# Editing a minibinder against a Campylobacterales sialyltransferase

The target is an alpha-2,3-sialyltransferase from Campylobacterales.

Target sequence: MQNVIIAGNGPSLQSINYQRLPKKYDIFRCNQLYFEDKYYLGKNIKATFFNPYPFLQQYHTAKQLVFNNEYKIENIFCSTFNLPFIEKDNFINKFYDFFPDAKLGHKIIENLKEFYSYIKYNEIYLNKRITSGIYMCAIAVALGYRNIYLYGIDFYEGEIIYPFEAMSKNIKKHFLG

Starting binder: MSEIEIIVEYDEIILKVSNDDDEDEEETIRIIILDDLDEEKRKKAKEPIYFFVRVERRRLRRR

Modelled complex:
């Protein structure tokens, strides 16, 4: 497959021009995709990408979404070099013990050696992370996609605007209950 | 030697890779911004993509 749609959760997701999409494509989604009020790009997701801090909760949520037939998710990626609840010295060895159905995104982008070195340095020494949008682009390039279509991606650091943020309280109640 | 050209368009960034002066072996990677963004937001969206492509241009499609 040469085409991938990388869709974040930004406001433009509500105004997708489906006529501009290729006929065949894979779908990348991220983070709180499951807060969407409808399946803007369908239920078949090639890969979902979760940030490190909420990863435990989001991994479990993704497994429940698949079990309930709300989404079909082929891959669950973690986009970090560490997690706060796993010892740093043992992170890679322990990651798969905690998340057997997930993958470490960094193992895929290692082949992009210059970019990998840059994001590793920034995360480990400067406590700075790249956006999920750029991370998904890098993964798509490393996996061999030739046409990468971006939708609903928030490229503004420090600002996150979701089209369905008002529904977050209901979703928390749903997952806690 | 492989040549890597980066082309920045209004709504996309294109990476063209030519191999060993073989004009028939040109490969492209296109990163297309489908969001309907004004000029300021479009520029801000392209900056991190351009940075990523520029950092890796010597590794993309190298042997």

All structures and binding effects described here are computed, and none has been measured in a laboratory.

## The third strand and the V141 patch

The first mutant is I29V/I32M, both in the binder's third strand. I29 rests on target V141 and R146, while I32 pairs its backbone with target I148 and L150 and leans on Y149. The result is a far poorer predicted binder, with no reliable placement on the target. Methionine favors a strand less than isoleucine and valine offers less surface, so either edit could be responsible.

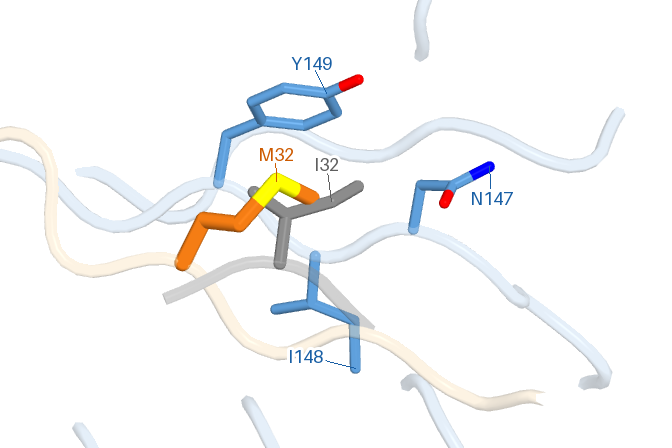
I32M near target N147, I148 and Y149, with the old side chain gray, the new one orange and target residues blue. Here and below, any dashes link polar atoms that lie close in one sampled model; a bond that most other predictions lack is treated as absent in the text.

L60I changes a helix residue that lies against target V141. It is expected to hurt. I60 makes no lasting contact, binder I29 loses V141, and binder R62 comes near the like-charged target R146. Branching next to the backbone probably costs the reach that leucine had.

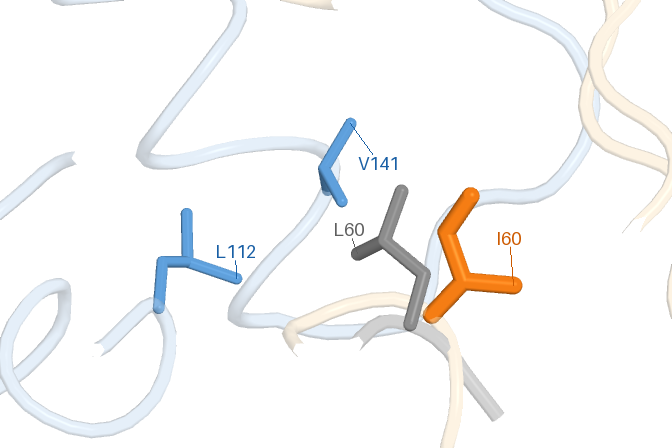
L60I with target L112 and V141.

I31L alters a strand side chain nestled against target I148 and L150. The edit is computed to be strongly unfavorable, and no dependable pose emerges. Size and hydrophobicity are conserved, which suggests that isoleucine's shape or its preference for strands matters.

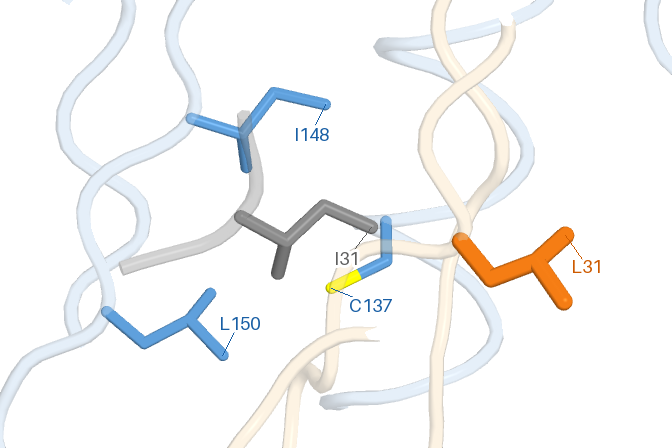
I31L overlaid on the baseline pose, with target C137, I148 and L150.

## The loop after the strand

In D35H/I49M, the loop aspartate starts out hydrogen-bonded to target S12 and the G152 backbone and touching Y151; I49, in the helix, meets target F155. This mutant is a much poorer predicted binder, and its position is uncertain. A histidine ring may not fit where the small carboxylate sat, though I49M could contribute.

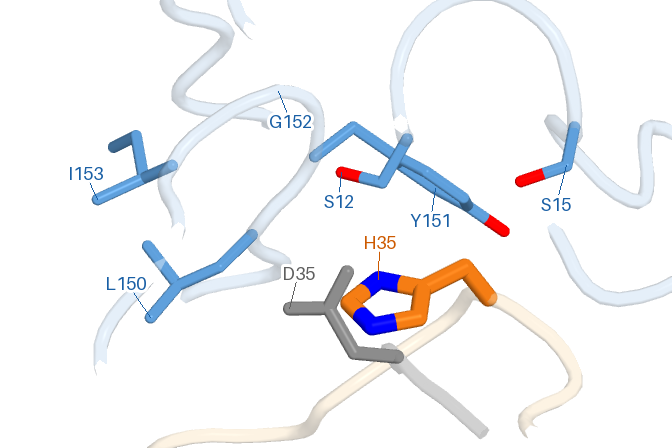
D35H with target S12, Y151 and G152.

D11E/L34F edits two loops. D11 forms a salt bridge with target R20. L34 lies against target R20, Y149 and Y151, and its backbone bonds to L150. The pair is expected to hurt badly, leaving no trustworthy complex. The ring may crowd the tyrosines, or the longer acid may misplace its charge.

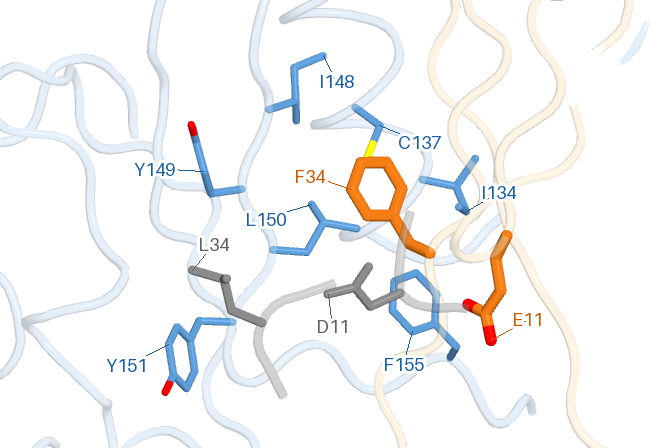
L34F and D11E overlaid on the baseline pose, with target Y149, L150 and Y151.

D35E alone lengthens the acid that bonds to target S12 and G152. It is computed to be highly unfavorable, and the binder finds no convincing pose. Since the charge is preserved, the site probably needs aspartate's short reach, which would also fit the histidine result.

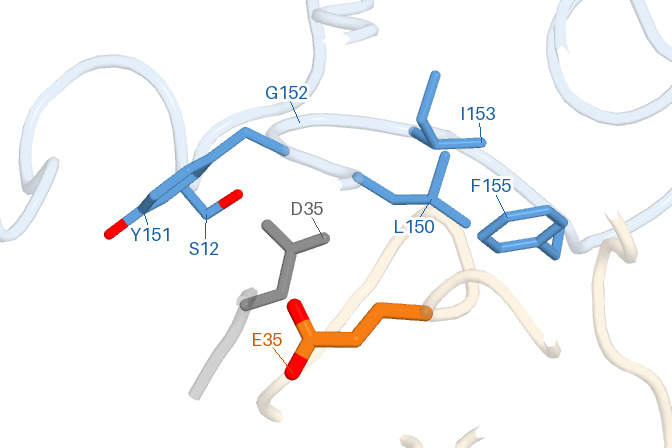
D35E overlaid on the baseline pose, with target S12, Y151 and G152.

I29Q/L34W replaces the isoleucine on target V141 and R146 and the leucine among target R20, Y149 and Y151. This is a far poorer predicted binder, without a credible docking position. Tryptophan may be too bulky, but the mutant does not separate that from the polar edit at 29.

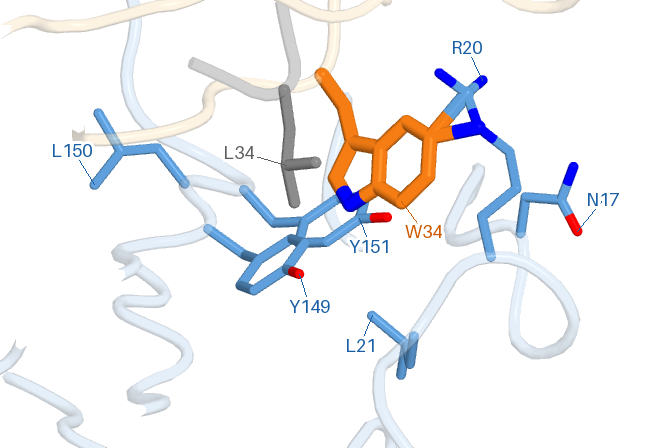
L34W with target R20, Y149 and Y151.

## The helix and the strand beside it

F51N/R59S changes helix residues that touch target Y118 and form a salt bridge with target E114, respectively. The mutant is a much better predicted binder and becomes the baseline. N51 has no persistent contact, but S59 sits against target L112 and hydrogen-bonds to the backbone of K113 and E114. Binder K44 lets go of target Y156, and binder F52 of L112. A short polar residue may suit this exposed backbone better than arginine, although neither edit is tested alone.

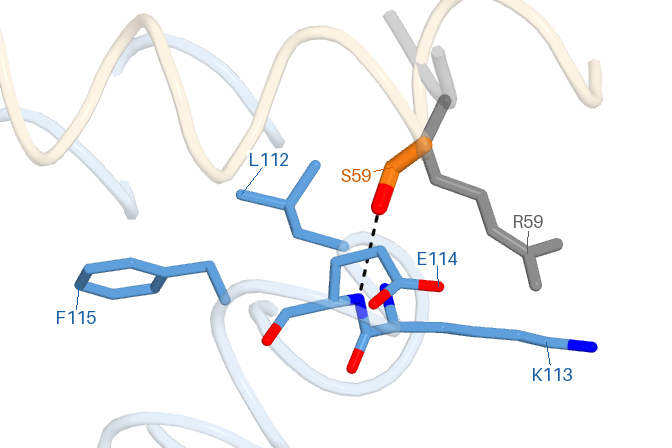
R59S with target L112, K113, E114 and F115.

R30L edits a strand residue whose backbone pairs with target R146 and I148. It is expected to hurt severely, and no reliable pose remains. The contacts do not explain this, since leucine could make the same backbone bonds.

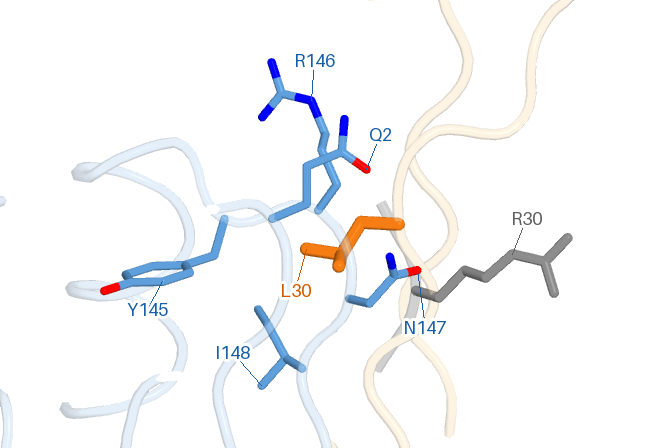
R30L overlaid on the baseline pose, with target R146, N147 and I148.

I29R/L34H puts polar residues where the baseline touches target V141 and the R20, Y149, Y151 cluster. The combination is computed to be very unfavorable, with the binder's placement unresolved. R29 might be repelled by target R146, and H34 is another ring in leucine's place; either could account for it.

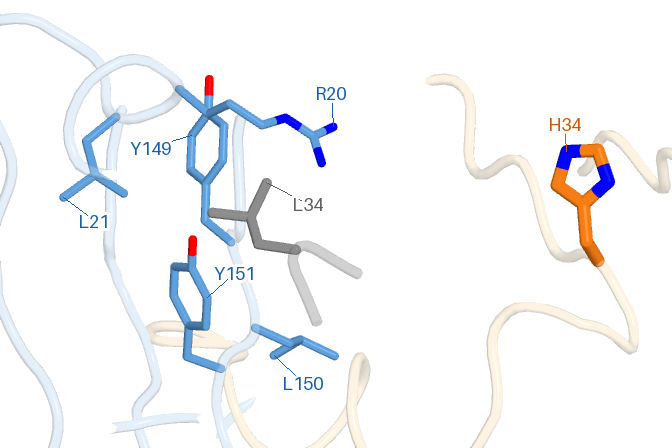
L34H overlaid on the baseline pose, with target R20, Y149 and Y151.

A45H/S59R enlarges a helix alanine lying on target F155 and restores arginine where serine bonds to the target K113 and E114 backbone. The outcome is a far poorer predicted binder, in a shifted pose. H45 touches target F155 and Y156 and hydrogen-bonds to Y156 and the I153 backbone. Binder F52 regains L112, but R59 holds no stable contact and binder R58 leaves E114. Losing serine's bonds is a plausible cause, as is displacement of the helix by histidine.

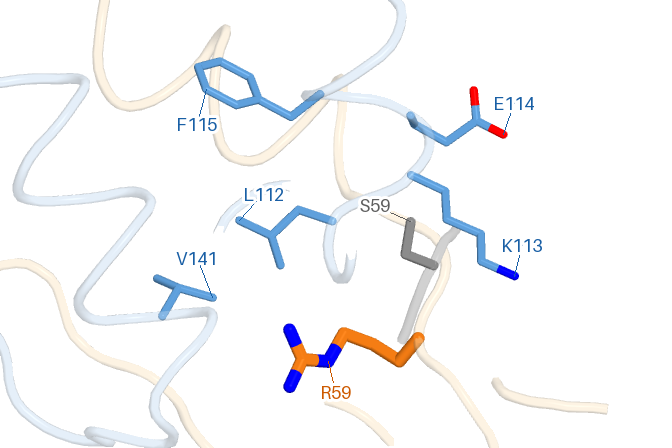
S59R with target L112, K113 and E114.

L34F/I49K replaces the leucine by target R20, Y149 and Y151 and an isoleucine now resting on target L150 and F155. It is expected to hurt greatly and yields no dependable structure for the complex. Lysine would bring charge into a hydrophobic patch, and the ring at 34 is again suspect.

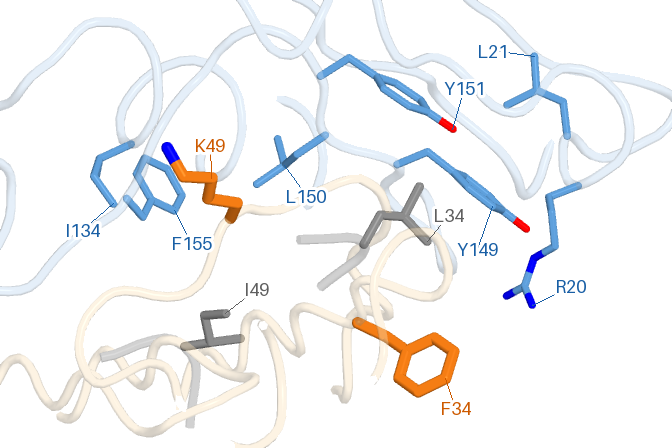
L34F and I49K with target Y149, L150, Y151 and F155.

## The helix along target N111 to Y118

In E56I/S59N, both original residues touch target L112, and the serine also bonds to the K113 and E114 backbone. The pair is computed to be favorable and is carried forward. I56 meets target V141, while N59 keeps the backbone bonds and lies along L112, K113 and E114. Binder L37 and A45 pick up target Y156. Isoleucine likely suits this nonpolar surface better than an acid, and asparagine adds contact, but their shares are unknown.

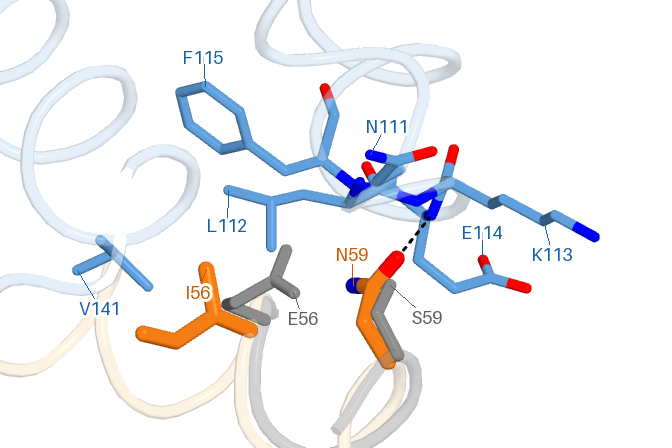
S59N and E56I with target L112, K113, E114 and V141.

V55L lengthens a helix residue that touches target E114 and F115. It is expected to help, and joins the baseline. L55 lies on target F115 and Y118, with a backbone hydrogen bond to F115. Binder I56 gains L112 and F115, and binder N59 bonds to the N111 backbone, while the L37 and A45 contacts with Y156 and the packing of R58 on E114 lapse. Leucine's reach and helix preference probably seat this segment more snugly.

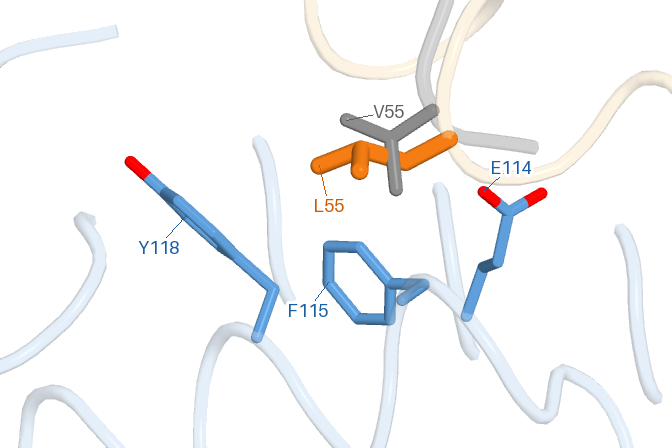
V55L with target E114, F115 and Y118.

## The R20 salt bridge, the F155 patch and the strand

D11W/I32L replaces the acid paired with target R20 and the strand residue against target I148, Y149 and L150. This mutant is a much poorer predicted binder. L32 retains isoleucine's contacts, but W11 only grazes R20. Binder L34 also loses R20, and L55 its backbone bond to F115. The missing salt bridge is the likelier cause, though it is not isolated.

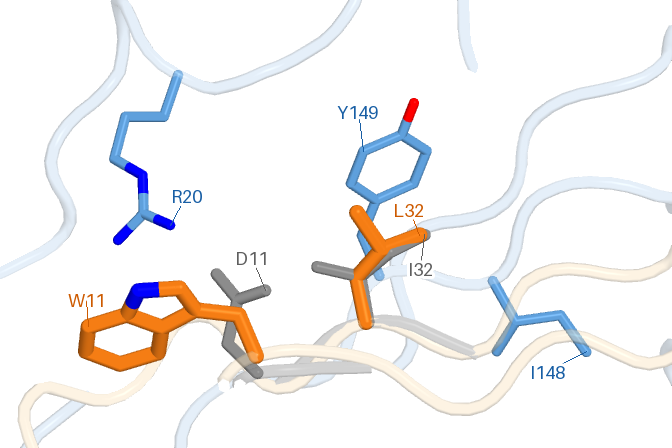
I32L and D11W with target R20, I148 and Y149.

A45M/I49L edits an alanine now without regular target contact and an isoleucine on target L150. The pair is computed to be roughly neutral and is not kept. M45 reaches target L150, I153 and F155, and L49 touches I134, L150 and F155. More hydrophobic contact here apparently brings no net gain.

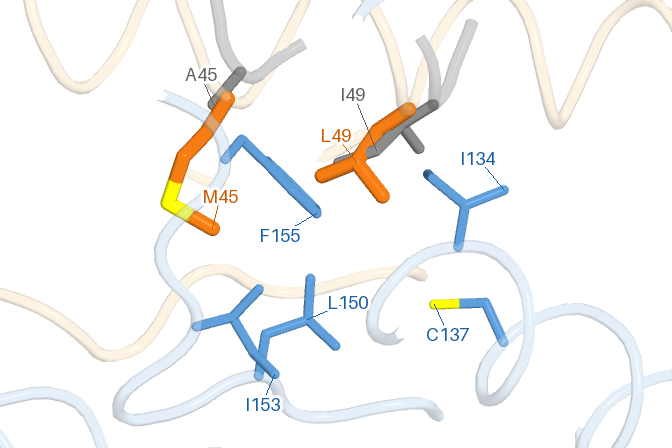
I49L and A45M with target I134, L150, I153 and F155.

I49L alone changes that same residue on target L150. It is expected to make little difference, so the baseline stands. L49 adds target F155, while binder N59 loses its bond to the K113 backbone. The position seems to accept either isomer.

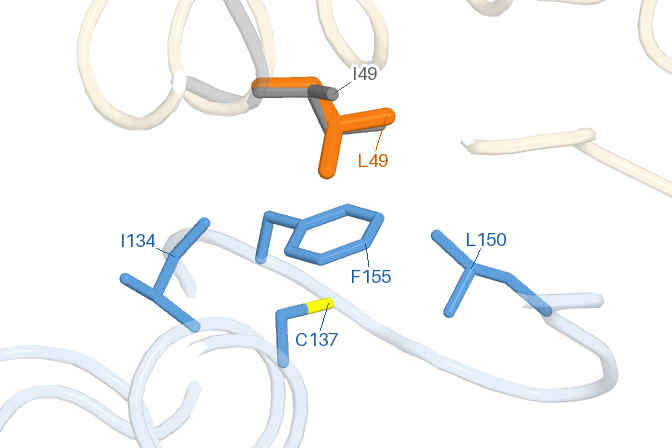
I49L with target L150 and F155.

I29Q alone replaces the strand isoleucine on target V141 and R146. The mutant is about as good a predicted binder as the baseline and is not adopted. Q29 preserves those contacts and hydrogen-bonds to the target Y145 and R146 backbone, while binder R63 approaches the positive R146. This tolerance points to L34W as the trouble in I29Q/L34W, although the baseline has since changed.

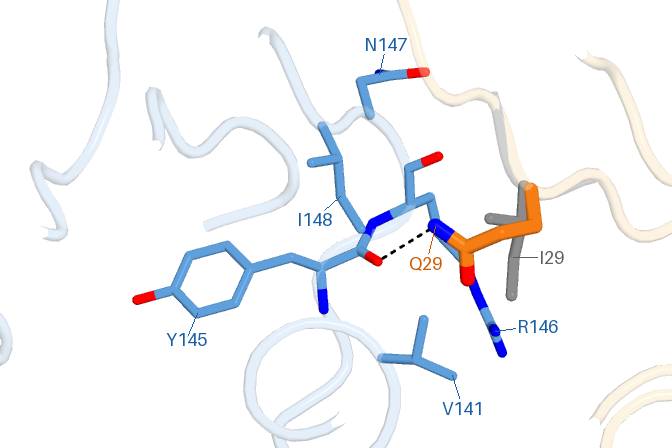
I29Q with target V141, Y145 and R146.

## What the target asks of a binder

The best design carries F51N/V55L/E56I/R59N. It is a far better predicted binder than the start, with a confidently modelled interface.

Final binder: MSEIEIIVEYDEIILKVSNDDDEDEEETIRIIILDDLDEEKRKKAKEPIYNFVRLIRRNLRRR

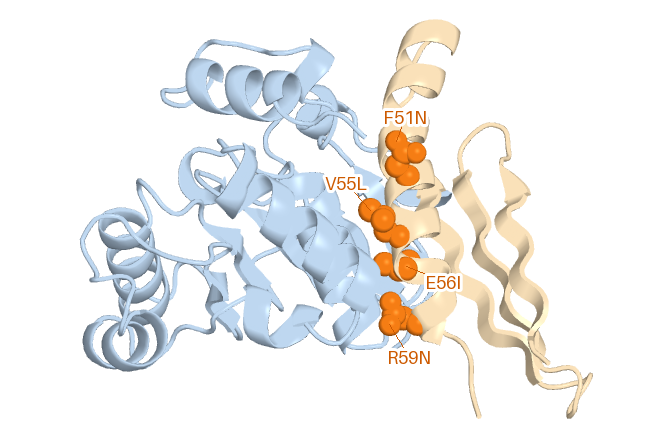
The final complex, with the target pale blue, the binder pale orange and the changed side chains as orange spheres.

The predictions favor keeping the binder strand that pairs with target R146 to L150, including R30 and I31, and the short acid D35 at target S12 and G152. Mutants that disturb D11, I32 or L34 also fare badly, though always with another edit present. The safer choices are aspartate facing target R20, isoleucine at 32, and leucine rather than a ring at 34. Even conservative swaps in this region can be costly, although position 29 accepts glutamine.

Along the helix, the predictions favor hydrophobic residues against target L112, F115, Y118 and V141: F52, which was never varied, with L55, I56 and leucine rather than isoleucine at 60. They lean toward a short hydrogen-bonding residue at 59, facing the target backbone around K113, instead of arginine. Position 51 can do without its aromatic ring, and extra hydrophobic contact from 45 and 49 near target F155 offers no predicted advantage.